Scientist: The target is a MerR family transcriptional regulator from Marinomonas.

Target sequence: MYSIKALCDEFGLSRSTLLYYEKMTLIKAPVRNSANYRMYSDKDKQRLAQVCLYRQVGVPVKDILQILDGETHSDRTLLEKQLERINQDILALQAQQTELLKLLKRQEWTSQAKLTKESWSQMLRESGLSEADMWAWHDRFEARFPDEHERFLKDLGMSQREREHVRRRSQHTDPN

Starting binder: SKSEEKIDLLFDMLATMRRMARLFLRKIISGGGDDDVIDDYLFFKKTLNKFEKYAERYIKKAQ

In silico complex, binder last:
């Protein structure tokens, strides 16, 4: 049996947050000892751990209740829905960042400059990527989206021999 | 100038890297995400974040 203080300390929660979770039925009302203190079971602790996991990633209370108490036994759809919400926020922030960078540049964005194999690789190095990171990028890209990877290499102006080298290497990495 | 040309390339790289990361994310969201696809997305997102910070610093310094 665990006190409210023990659970709050373990999960990094305030007392008010834990009491809010009780109010919202995310956790059940605990038993009380003879001194009228809240006492939580191991089962209560396990449920609180699940609640904390979903709350940390921003899943709404009603969706957590559906996961924990509903007839559906998979959280995949609700997690994918939350990921979509987060992605939409990220896309909006990325658009704002791009507009701010354009304002700081005080120039109109143009696409007349053309990426090459050399400029792509050099700018990644300048951003702090290692040669191993750059190859891992190719390897992962080829594994999932081989046609898009070929188009990207072609857009960088790579010859057929150069593209074949990159793709063959990426298709054979780290088998053993 | 050379600085202006590099800034244009930085914007083109940002757009390209963001498009690539979105391919992986769309695969995850469409229910095709296994652990390897999620790990691939996290790698591309980390790479993109690193490059975004570099591009921001470069553009501020060029002012």

Colleague: All structures and binding effects here are model predictions, not experimental findings.

Scientist: If Leu23Asn + Phe43Trp + Lys50Arg were the only difference from the starting binder, would binding remain the same?

Colleague: No, it is predicted to fall sharply. The binder's Leu23 lies against the target's Phe141, Phe145 and Glu148, while Asn keeps only Phe145. Trp43 retains its neighbours and Arg50 its backbone hydrogen bond. Polar Asn may suit that aromatic patch poorly, though any of the edits could contribute.

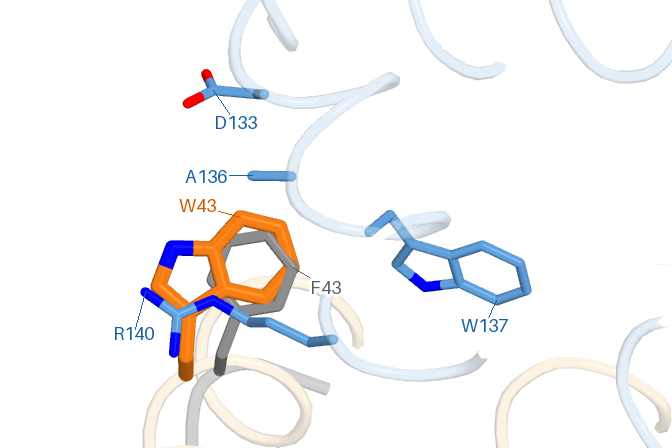
Phe43Trp beside the target's Asp133, Ala136, Trp137 and Arg140, with the old side chain gray, the new one orange and target residues blue. Dashes in these pictures mark polar contacts in a single prediction; only those that persist from model to model count as bonds in the text.

Scientist: Tell me what Ile7Glu + Asp40Ala + Tyr54Glu does to affinity.

Colleague: Lowers it greatly in the prediction, and no reliable pose emerges. Ala cannot form Asp40's salt bridges to the target's Arg140 and Arg144, and Glu54 might repel the target's Glu126, Tyr54's hydrogen-bond partner. Glu7 also replaces a hydrophobic contact with a charge.

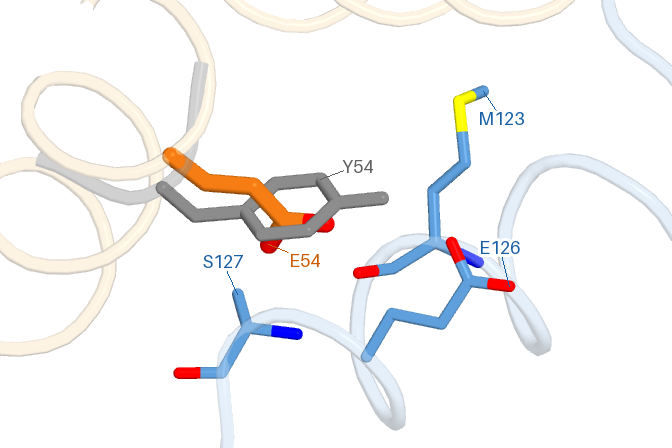
Tyr54Glu laid onto the earlier design's pose, near the target's Met123, Glu126 and Ser127.

Scientist: Would Arg18His + Arg22Val + Glu56Ile help or hurt the interaction?

Colleague: Hurt, badly, by prediction. His18 loses the arginine's hydrogen bonds to the target's Gln97 and Thr98, perhaps for lack of reach. Val22 settles against the target's Leu91, but Ile56 leaves its Leu101.

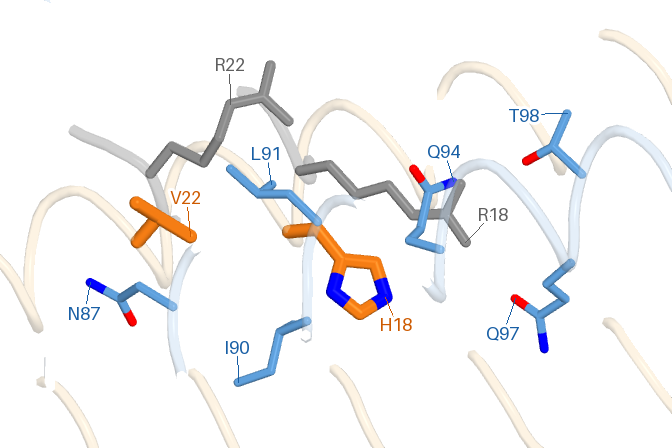
Arg18His and Arg22Val with the target's Asn87, Leu91, Gln94, Gln97 and Thr98.

Scientist: With just Asp12Gln + Leu23Met, would binding stay the same?

Colleague: No, predicted binding increases, making this the running best. Gln12 still touches the target's Leu115 and adds a hydrogen bond to its Ala113 backbone, which Asp is ill equipped to donate. Met23 stays hydrophobic against the target's Phe145. It gives up Phe141, as Asn did, so that contact seems dispensable.

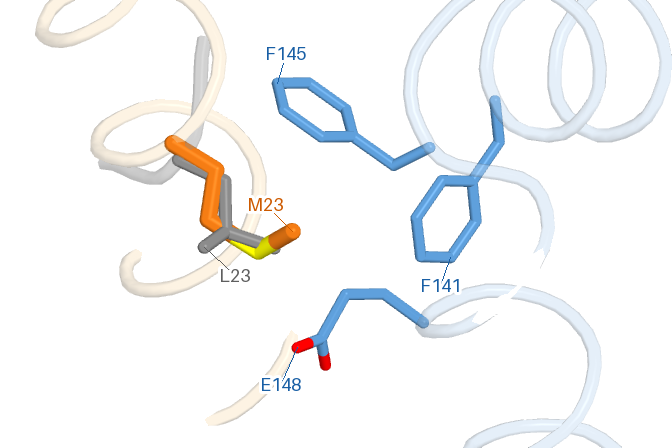
Leu23Met with the target's Phe141, Phe145 and Glu148.

Scientist: Tell me what Asp8Phe + Phe51Val + Ile59Lys does to affinity.

Colleague: Raises it, as modelled, and all three carry forward. The pose shifts: Asp8 sat by the target's Trp109 and Ser111, whereas Phe8 rests on its Gln97, Leu101 and Ala113. Val51 and Lys59 largely lose contact. Burying the new ring may outweigh those losses, but no edit is isolated.

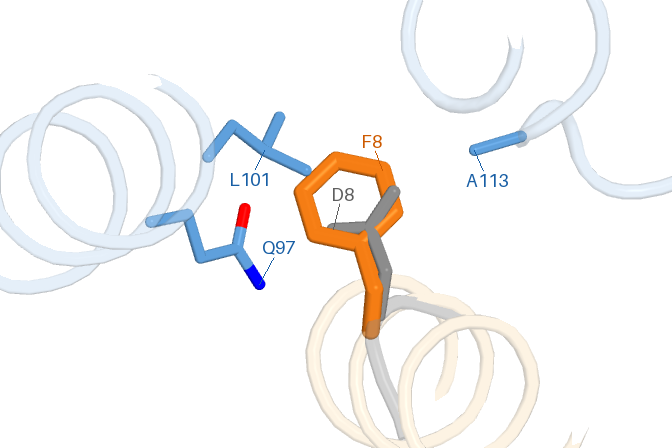
Asp8Phe, with the old binder laid onto the new pose, beside the target's Gln97, Leu101 and Ala113.

Scientist: Would Leu10Trp + Arg22His + Val37Arg help or hurt?

Colleague: Hurt, the prediction says. Arg37 puts a positive charge near the target's Arg144, where Val sat snugly, so repulsion is plausible. His22 keeps the target's Leu83 and Ile86 but loses the hydrogen bond to Asn87. Trp10 touches the target's Met123, just as Leu did.

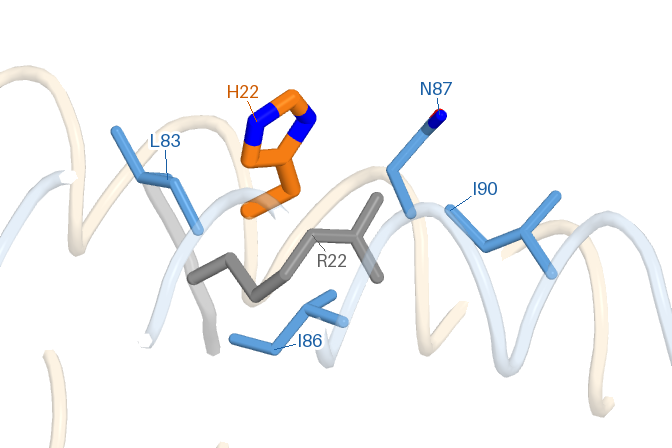
Arg22His with the target's Leu83, Ile86, Asn87 and Ile90.

Scientist: If Leu25Ile + Phe44Val + Lys50Tyr were the only difference from the running best, would binding hold steady?

Colleague: No, it is expected to decrease. Phe44 nestles against the target's Trp137 and Phe141, which the smaller Val hardly reaches, probably leaving a gap. Ile25 trades the target's Leu53 and Val57 for Asn87. Tyr50 spreads along the target's Ser127 to Leu129, apparently without compensating.

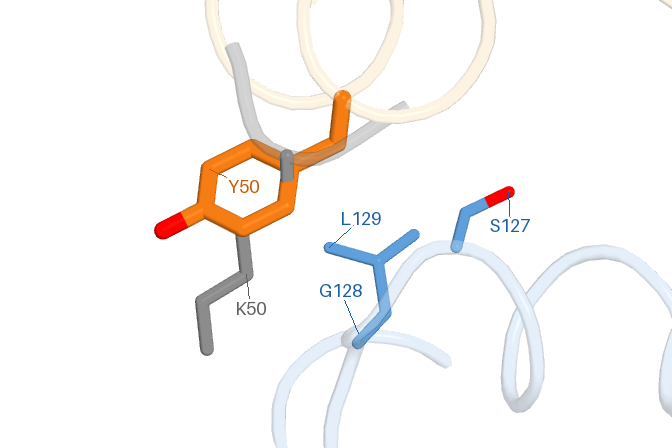
Lys50Tyr with the target's Ser127, Gly128 and Leu129.

Scientist: What does Gln12Leu + Val51Gln do to affinity?

Colleague: Lowers it, in the model. Leu12 keeps the target's Leu115 as a neighbour, and Gln51 adds hydrogen bonds to its Ser127 and Met123 backbone. However, the pose shifts, and the binder's Phe8 and Arg22 lose the target's Gln97 and Leu83, respectively. That rearrangement may cost more than the bonds return.

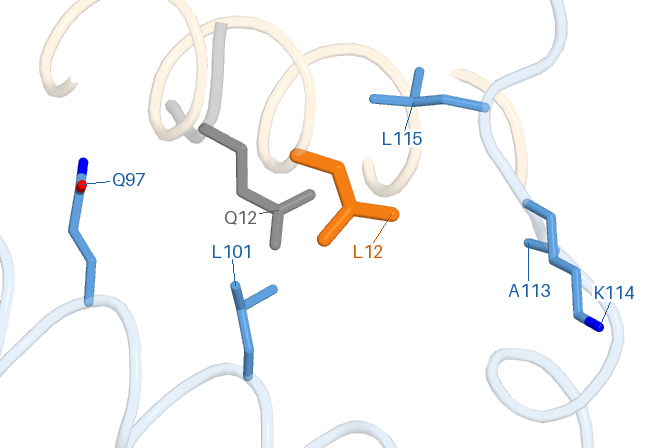
Gln12Leu with the target's Gln97, Leu101, Ala113 and Leu115.

Scientist: Would Ala15Ile + Met20Ile + Asp36Ser help or hurt?

Colleague: Help, by prediction, so this becomes the running best. Ala15 had no stable partner, while Ile reaches the target's Leu93 and Gln94, likely filling spare room. Ile20 keeps the target's Trp137 and Phe141 but drops Phe152. Ser36 hydrogen-bonds to the target's Arg144, which Asp only grazed.

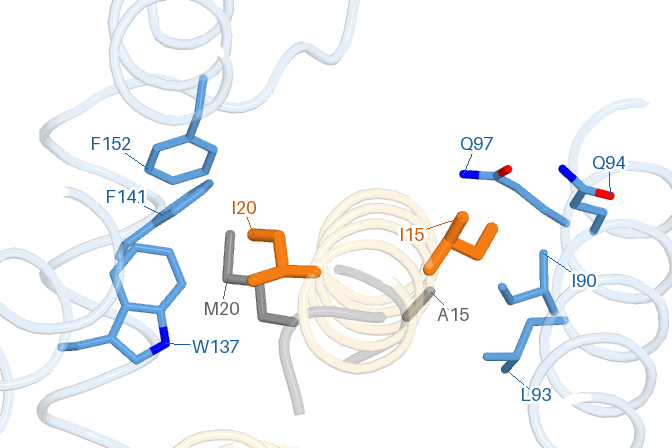
Met20Ile and Ala15Ile with the target's Leu93, Gln94, Trp137, Phe141 and Phe152.

Scientist: Would binding remain the same with Phe11Tyr + Leu14Ile + Asp40Asn?

Colleague: Yes, predicted binding is about the same, so the running best stands. Tyr11 covers the same target residues as Phe, and Ile14 moves closer to the target's Leu93. Asn40 exchanges the salt bridges for a hydrogen bond to the target's Arg140, suggesting the charge is not essential.

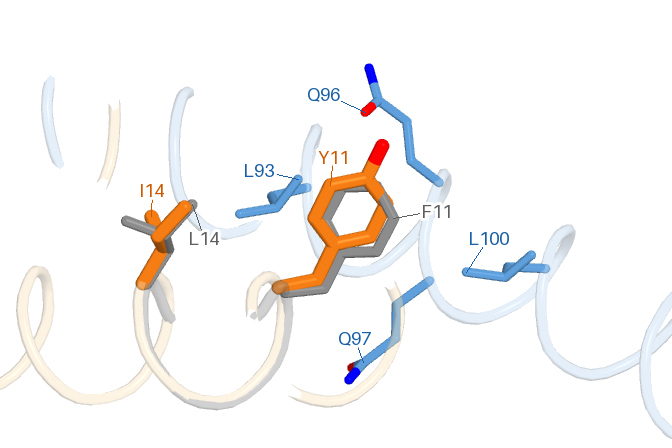
Phe11Tyr and Leu14Ile with the target's Leu93, Gln96, Gln97 and Leu100.

Scientist: Tell me what Arg18Lys + Leu42Lys does to affinity.

Colleague: Leaves it essentially unchanged, as computed. In this pose Arg18 forms a salt bridge with the target's Asp89, and Lys, also long and positive, preserves it. Lys42 lies against the target's Gln56, as Leu did.

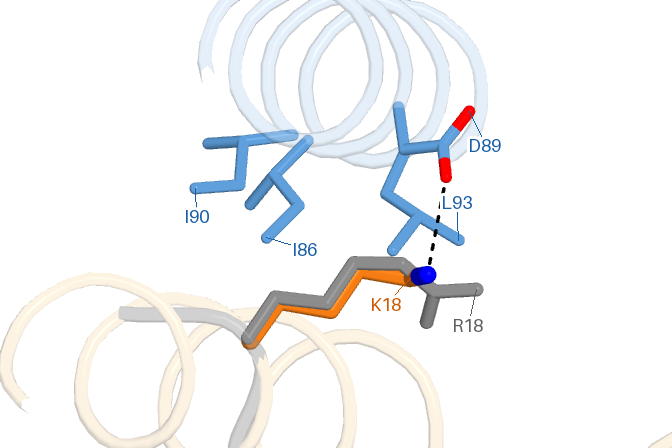
Arg18Lys with the target's Ile86, Asp89, Ile90 and Leu93.

Scientist: Would Phe24Met + Tyr41Gln help or hurt?

Colleague: Neither, really, in the prediction. Met24 keeps the target's Arg144 and Phe145, so a ring seems optional there. Gln41 loses the tyrosine's packing and backbone hydrogen bond at the target's Val57, with no evident net cost.

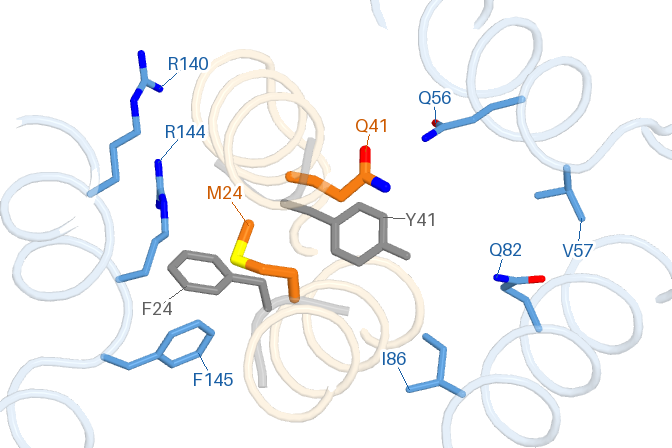
Phe24Met and Tyr41Gln with the target's Gln56, Val57, Arg144 and Phe145.

Scientist: If only Glu5Arg + Leu25Tyr differed, would binding remain the same?

Colleague: Yes, roughly, as modelled. Beyond the leucine's target partners, Gln82 and Leu83, Tyr25 reaches Val57, Leu79 and Ile86 and hydrogen-bonds to the Leu79 backbone. Arg5 adds the target's Trp109. The contacts don't explain why this brings no gain.

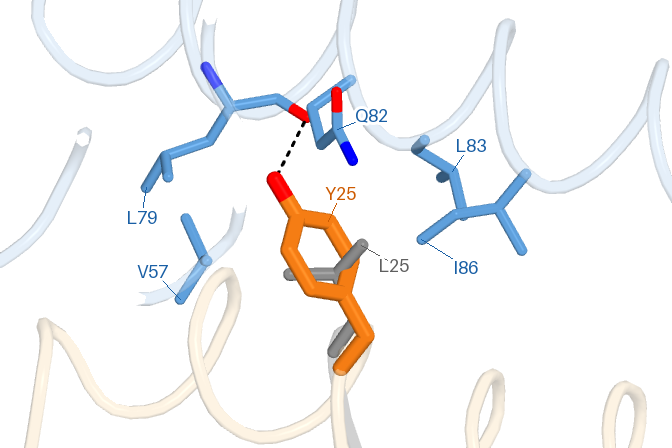
Leu25Tyr with the target's Val57, Leu79, Gln82, Leu83 and Ile86.

Scientist: What does Ile7Leu + Thr16Gln + Leu42Phe do to affinity?

Colleague: Leaves the predicted affinity about where it is. Leu7 keeps the target's Leu100, and Gln16 keeps its Trp120 but loses Phe152. Phe42 extends beyond the target's Gln56 to its Phe11, Cys52 and Leu53. Gains and losses may cancel.

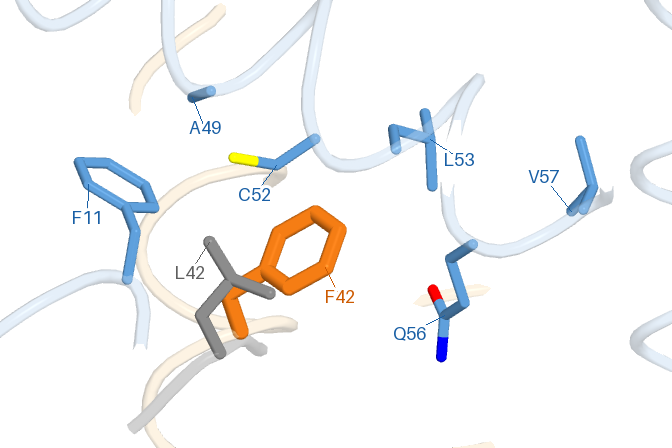
Leu42Phe with the target's Phe11, Cys52, Leu53 and Gln56.

Scientist: Would Leu9Ile + Ile29Met + Asp34Glu help or hurt?

Colleague: Neither is predicted. Ile9 trades the target's Ala113 and Leu115 for Ser119, and Met29 keeps its partners except the target's Arg76. Glu34, in the binder's loop, loses the salt bridge to the target's Arg144. A new one between the binder's Glu5 and the target's Lys114 may offset that.

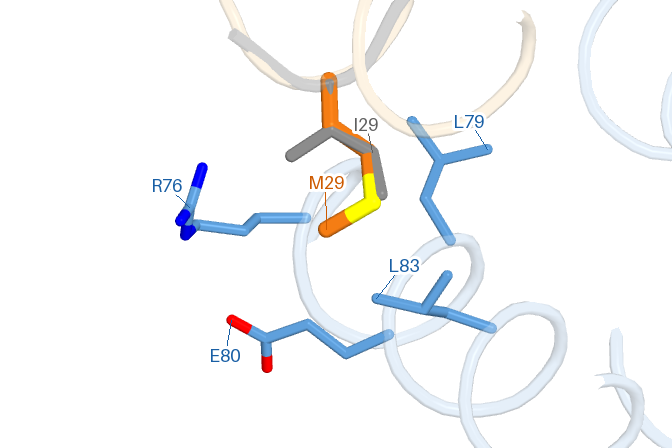
Ile29Met with the target's Arg76, Leu79, Glu80 and Leu83.

Scientist: With Phe11Leu + Arg19Phe + Leu42Met, would binding stay the same?

Colleague: Yes, little change is expected. The smaller Leu11 keeps the target's Gln96 and Gln97 but loses Leu93 and Leu100. Phe19 packs against the target's Ile90, which Arg only brushed, possibly making up the difference. Met42 stays on the target's Gln56.

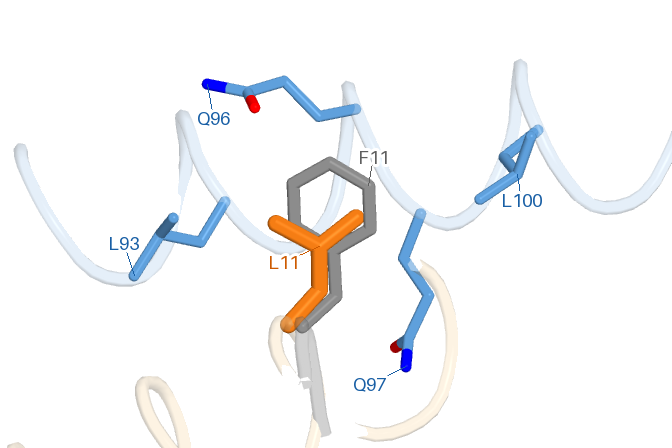
Phe11Leu with the target's Leu93, Gln96, Gln97 and Leu100.

Scientist: Tell me what Phe24Gln + Arg26Lys + Tyr54Ile does to affinity.

Colleague: Lowers it, according to the model. All three keep their neighbours, but Ile54 cannot hydrogen-bond to the target's Glu126, although the binder's Tyr58 now does. Gln24 may also suit the target's Phe145 less well than nonpolar Phe or Met.

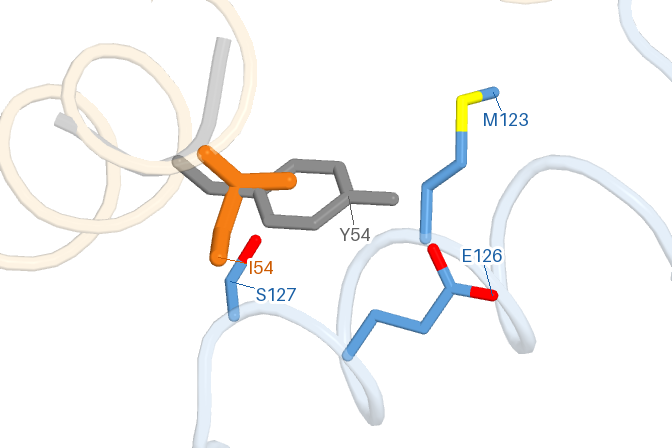
Tyr54Ile with the target's Met123, Glu126 and Ser127.

Scientist: Which design is best overall?

Colleague: The one from round nine, carrying Asp8Phe + Asp12Gln + Ala15Ile + Met20Ile + Leu23Met + Asp36Ser + Phe51Val + Ile59Lys. It is predicted to bind far better than the start, with a confidently modelled interface.

Final binder: SKSEEKIFLLFQMLITMRRIARMFLRKIISGGGDDSVIDDYLFFKKTLNKVEKYAERYKKKAQ

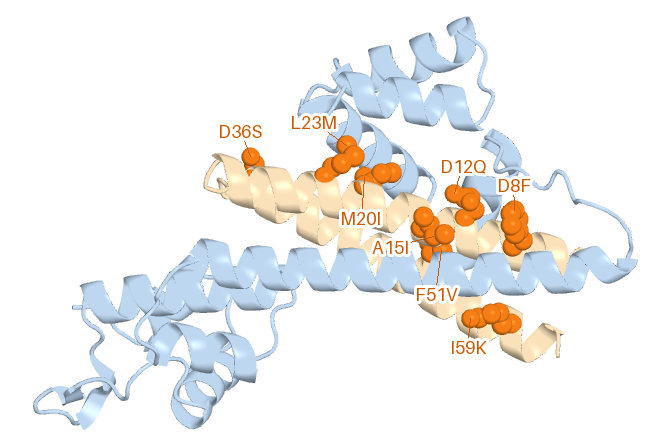
The final complex, with the target pale blue, the binder pale orange and side chains that differ from the start as orange spheres.

Scientist: What does this target want from a binder?

Colleague: Edits came in groups, so preferences at single positions are inferences. The predictions favor a hydrophobic face on the binder's first helix: Phe8 and Ile15 along the target's stretch from Leu93 to Leu101, Met13 against its Trp120, and nonpolar residues at 20, 23 and 24 against its Trp137, Phe141 and Phe145. On the second helix, they favor a large ring at 44 over that same cluster.

Around this core, they favor Gln at binder position 12, Arg or Lys at 18 for the target's Asp89, Arg22 for its Asn87, Ser36 for its Arg144, Asp or Asn at 40 for its Arg140, and Tyr54 for its Glu126. Binder positions 11 and 42 appear tolerant.

They argue against polar residues at binder positions 23 and 24, shrinking 44, and placing like charges beside the target's Arg144 or Glu126. Extra contacts alone do not guarantee better predicted binding.